# Design review: a minibinder against a short-chain dehydrogenase

The target, a short-chain dehydrogenase from leotiomyceta: MEHRTTSDIDLDFIHRCGQVRFAAPLLIGKLAPRFFKSHWKSSITFTSGKVAEKPLPLYTVFAAYAAGLSGATRNLALDLKPIRVNQVNPGAVITELWGEGAEARIEAASRKALLGKMGTPEETAEAYIYLMKDTTATGVFINNSGGDLLI

The starting binder, 64 residues long: MDREKLRKKVKEFFESSPEGGEVLAVSMDEDDEEFTFVYAKDGKLYLIIYEPDSDEPKVIEIPL

The site centres on the target strand from S42 to T47, which pairs with the binder's first strand. On one side, the binder's helix lies along target residues P121 to K133. On the other, its sheet covers the target from V20 to F36. Names such as V20 refer to the target unless marked as the binder's, and substitutions are always in the binder.

All structures and outcomes here are computed predictions, untested by experiment. Each mutant is built on and compared with the incumbent, the best design so far.

## The helix and the paired strand

The first mutant combines L to F at position 6, F to I at position 14 and L to V at position 47. The old residues touch I129, T124 with Y128, and F35, respectively. Computed binding goes down sharply. Position 6 adds M132, but position 14 loses Y128 and position 47 loses F35. The smaller side chains may leave those aromatic residues poorly covered.

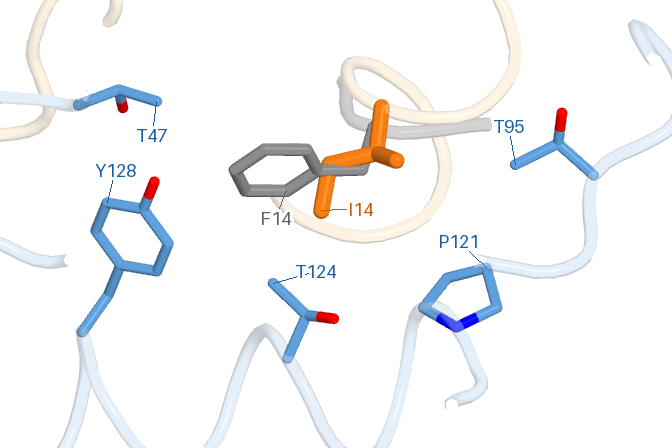
F to I at position 14, with the old side chain in gray, the new in orange, and target residues including P121, T124 and Y128 in blue. Only one of the repeated predictions is pictured each time, with dashes for its possible hydrogen bonds; only those that persist from model to model count as bonds in the text.

Next come L to P at position 24, E to G at position 30 and E to L at position 34. The leucine rests on V20 and I28, position 30 pairs with K133 and the K41 backbone, and position 34 grazes F35. The mutant is inferior by the score. Proline gives up I28 and glycine loses both partners, either of which could be responsible.

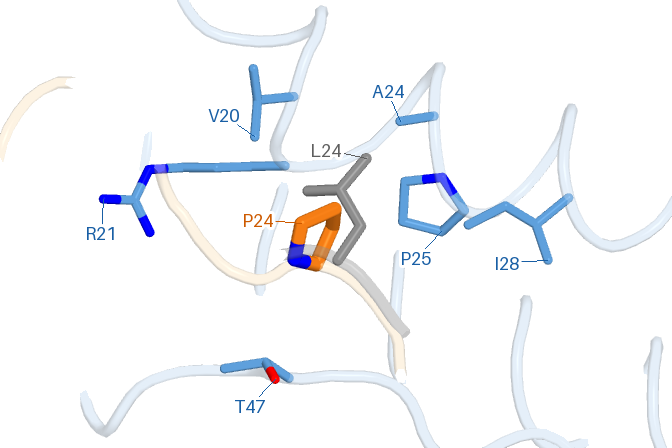
L to P at position 24, beside target V20, P25, I28 and T47.

M to Y at position 28 replaces a residue that lies against M132 and shares a backbone hydrogen bond with S43. The substitution is expected to enhance affinity, and this mutant becomes the incumbent. Tyrosine keeps the same partners, so the contacts do not explain the gain.

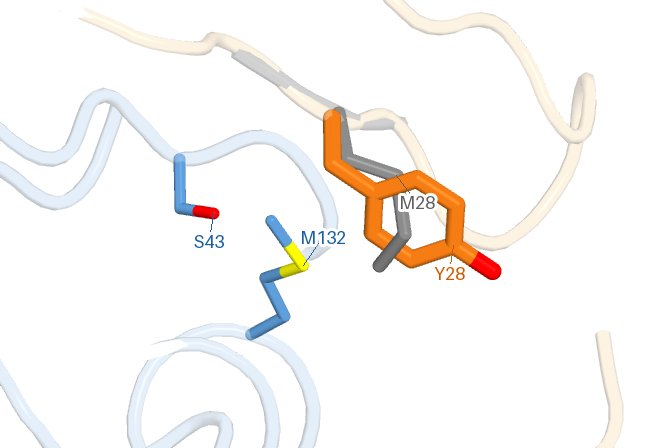
M to Y at position 28, with target S43 and M132.

E to N at position 15 alters a helix residue that only brushes P121. Computed binding holds about level, and the incumbent stays. Asparagine touches E96 and P121, apparently to little effect.

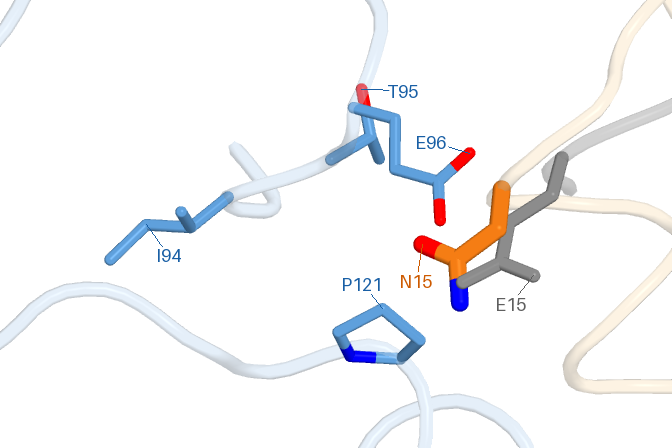
E to N at position 15, near target T95, E96 and P121.

Another mutant carries Y to D at position 28, A to S at position 40 and L to F at position 45. The tyrosine sits on M132 and the alanine on V20, while the leucine skims A24, I28 and L31. By the score it is far inferior. Phenylalanine reaches V20 and A24, but serine hardly meets V20. Aspartate puts a charge against nonpolar M132, a plausible cost that is not tested alone.

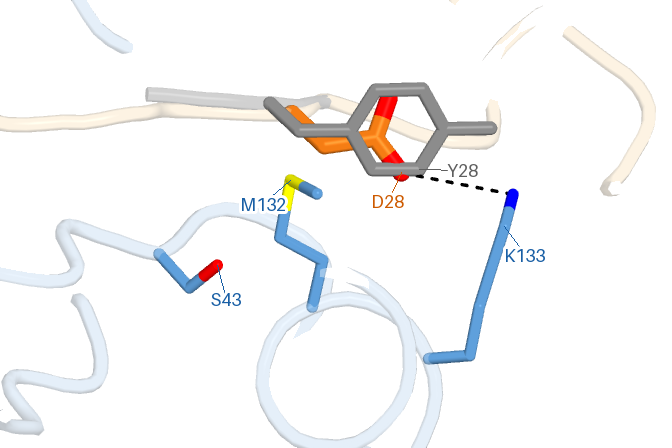
Y to D at position 28, with target S43, M132 and K133.

V to P at position 23, V to I at position 26 and G to K at position 43 arrive together. Beforehand, position 23 grazes T47, position 26 pairs with T45 and touches Y128 and M132, and position 43 has no lasting contact. Computed binding goes up, and all three are carried forward. Lysine reaches Q19, while the others keep their partners. Isoleucine may fill its space better and proline may stiffen the strand, but their contributions cannot be separated.

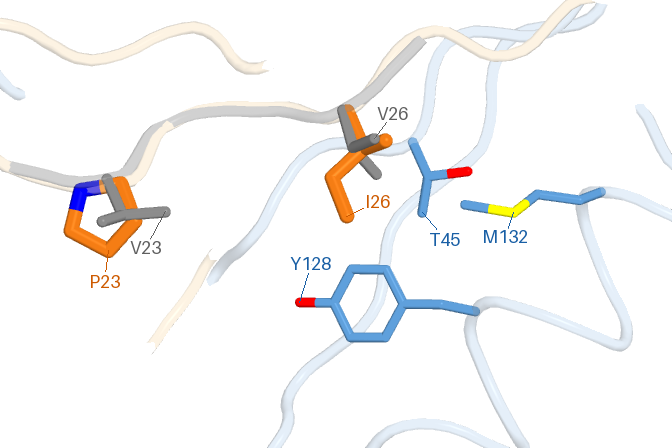
V to I at position 26 and V to P at position 23, with target T45, Y128 and M132.

## The target helices around I28 and E126

L to Y at position 24 replaces a side chain now lying against A24, P25 and I28. This is expected to reduce affinity. Tyrosine hydrogen bonds to the backbone of V20 and R21 but leaves A24 and I28, suggesting that polar bonds here do not repay lost nonpolar packing.

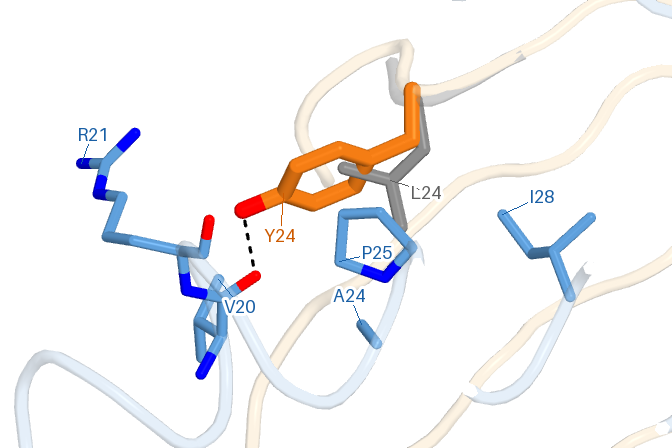
L to Y at position 24, among target V20, R21, A24, P25 and I28.

The next mutant joins R to K at position 7, P to M at position 18 and G to N at position 21. The arginine touches E122 and forms a salt bridge with E126; neither loop residue holds a target contact. The result is inferior by the score. Lysine keeps the bridge and lies on I129, and the loop residues remain unengaged. The contacts offer no clear cause, though losing proline and glycine may disturb the loop's shape.

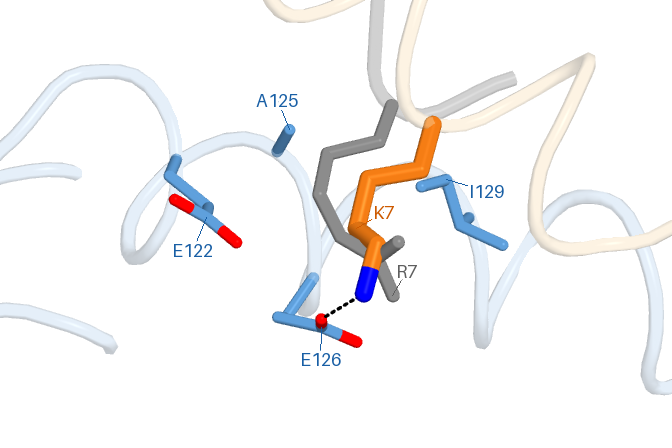
R to K at position 7, near target E122, E126 and I129.

R to K at position 7 and L to Y at position 24 recur, now with K to A at position 11, whose lysine touches P121 and forms a salt bridge with E122. Computed binding drops. The E126 bridge survives, the E122 bridge is gone, and tyrosine again leaves I28. Given its result alone, the tyrosine could account for the decline.

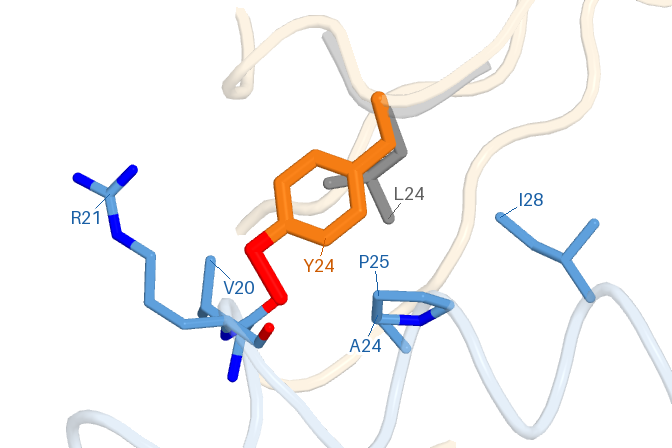
L to Y at position 24, with target V20, R21, P25 and I28.

R to Y at position 7, A to M at position 25 and D to K at position 32 change residues that bridge to E126, touch F46 and bridge to K37, respectively. A large reduction in affinity is expected. Both salt bridges disappear, tyrosine lies on I129 and K133, and methionine adds P25 and I28. Lost charge pairing or crowding beside the paired strand may be the cause.

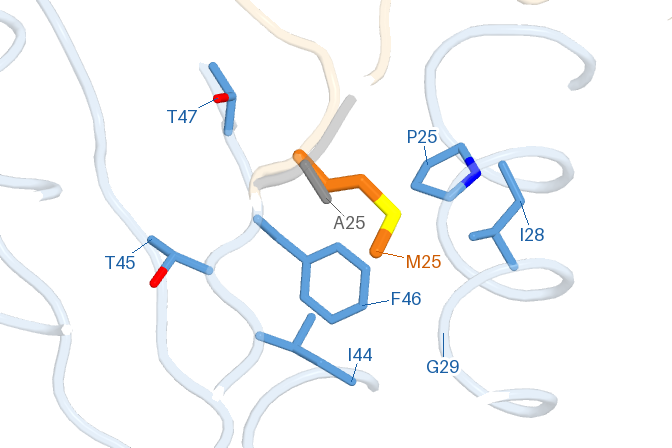
A to M at position 25, among target P25, I28 and F46.

R to P at position 7, L to N at position 24 and Y to L at position 28 replace partners of E126, I28 and M132, respectively. Computed binding falls steeply. Proline forfeits the arginine's salt bridge, asparagine trades nonpolar packing for a bond to the V20 backbone, and leucine retains M132. Proline probably also distorts the helix, though any of the three may contribute.

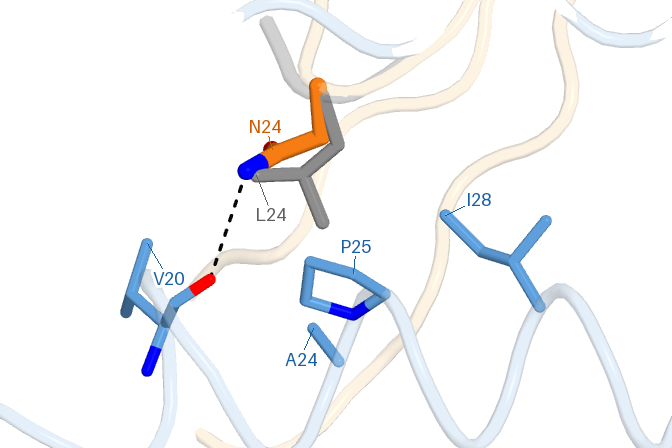
L to N at position 24, near target V20, A24, P25 and I28.

## The sheet face and the edges of the site

On the binder's sheet, T to L at position 36, V to S at position 38 and L to F at position 47 alter residues touching F36, I28 and F35, respectively. This mutant is superior by the score and becomes the incumbent. Leucine spans A32, F35 and F36, phenylalanine covers I28, L31, A32 and F35, and serine stays on I28. Fuller burial of this hydrophobic patch is the likely reason, with no single substitution isolated.

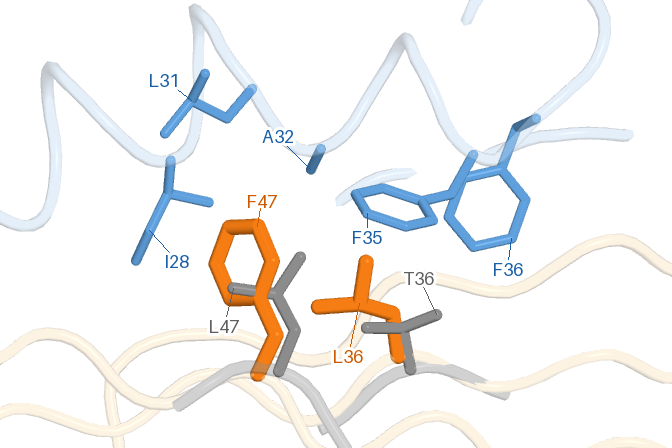
L to F at position 47 and T to L at position 36, with target I28, L31, A32, F35 and F36.

D to G at position 29 removes a side chain that touches F36, bridges to K37 and hydrogen bonds to S42. Predicted affinity is essentially unchanged, so the aspartate stays. Glycine makes only glancing contacts, suggesting that these polar links add little overall.

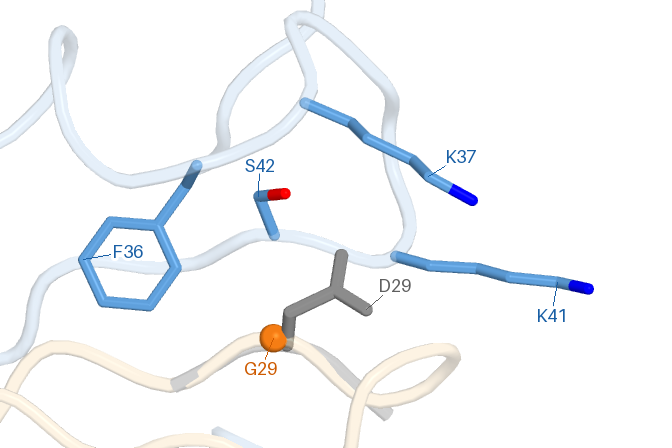
D to G at position 29, beside target F36, K37, K41 and S42.

R to Y at position 3 changes a residue resting on I129. The mutant roughly ties with the incumbent and is not adopted. Tyrosine keeps I129 and adds a hydrogen bond to E126, perhaps too exposed to water to matter.

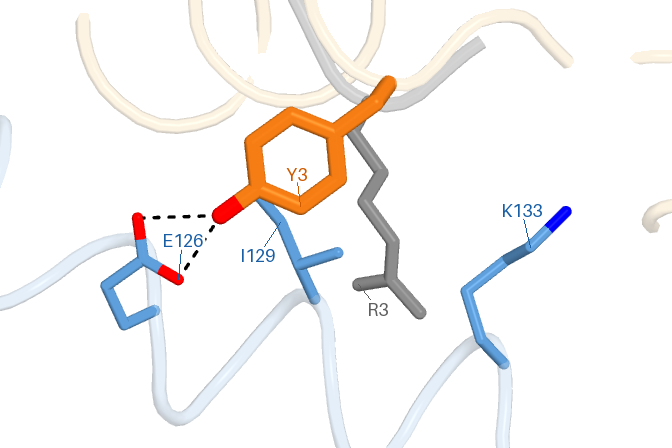
R to Y at position 3, near target E126, I129 and K133.

E to N at position 15 returns, with the glutamate now touching T95 and E96. Computed binding scarcely moves, and the incumbent stands. Asparagine bonds to the E96 backbone, seemingly exchanging one minor contact for another.

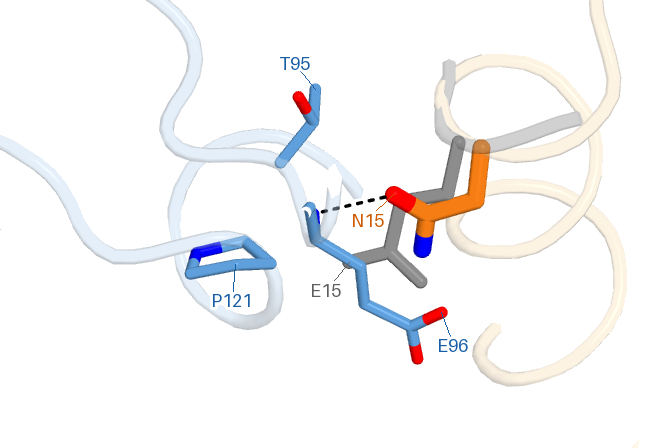
E to N at position 15, with target T95, E96 and P121.

L to Y at position 36 replaces the side chain spanning A32, F35 and F36. It is expected to reduce affinity. Tyrosine bonds to the F35 backbone but loses A32, and nearby salt bridges to K37 lapse. The larger ring may fit this patch less closely.

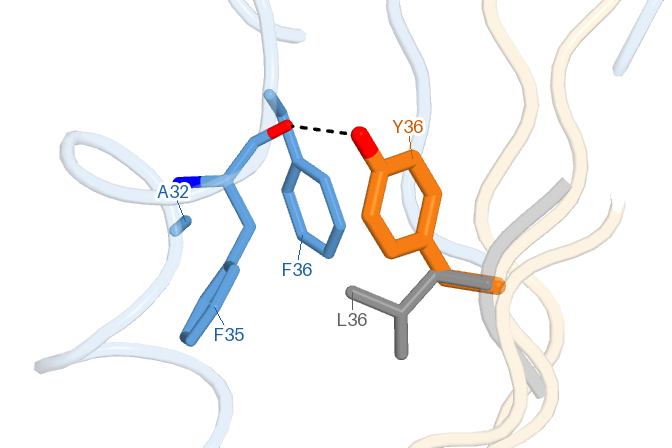
L to Y at position 36, against target A32, F35 and F36.

F to R at position 14, L to I at position 36 and A to V at position 40 alter the contacts with T124 and Y128, the A32 patch, and V20, respectively. Computed binding goes down. Isoleucine and valine keep their partners, while arginine retains Y128 and swaps T124 for P90. A charge in the phenyl ring's place is a likely cost, though the branched residues may contribute.

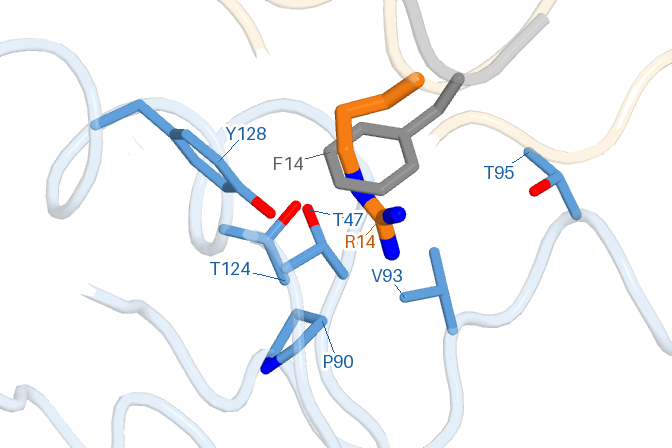
F to R at position 14, among target P90, T124 and Y128.

## The whole interface

The best design, far superior to the start by the score: MDREKLRKKVKEFFESSPEGGEPLAISYDEDDEEFLFSYAKDKKLYFIIYEPDSDEPKVIEIPL

It carries the new binder residues P23, I26, Y28, L36, S38, K43 and F47, and its interface is predicted with confidence.

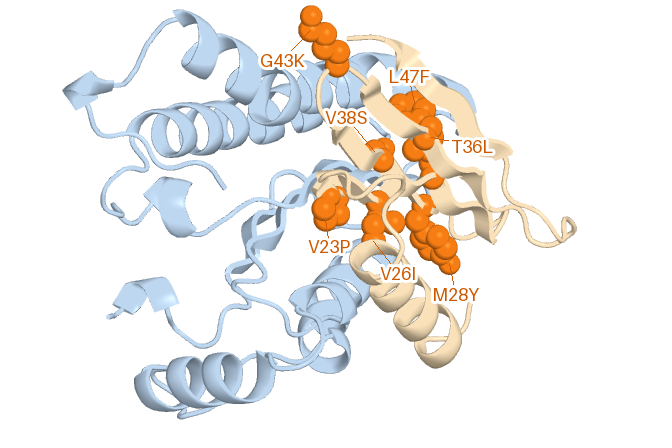
The final complex, with the target pale blue, the binder pale orange, and side chains that differ from the start as orange spheres.

The predictions favor a strand paired with target S43, T45 and T47, with hydrophobic packing on both sides. Toward Y128 and M132, they favor binder F14, I26 and Y28, of which only the tyrosine is supported by a single substitution. Across I28 to F36, they favor leucines at binder positions 24 and 36 and a phenylalanine at 47. Binder R7 and K11 seem worth keeping opposite target E126 and E122, although that evidence comes from combined substitutions. Binder positions 3, 15 and 29 tolerate the changes tried.

The predictions disfavor tyrosine at binder positions 24 and 36, where it trades packing for hydrogen bonds. Less certainly, they argue against charge at positions 14 and 28, bulk at 25, and proline within the helix.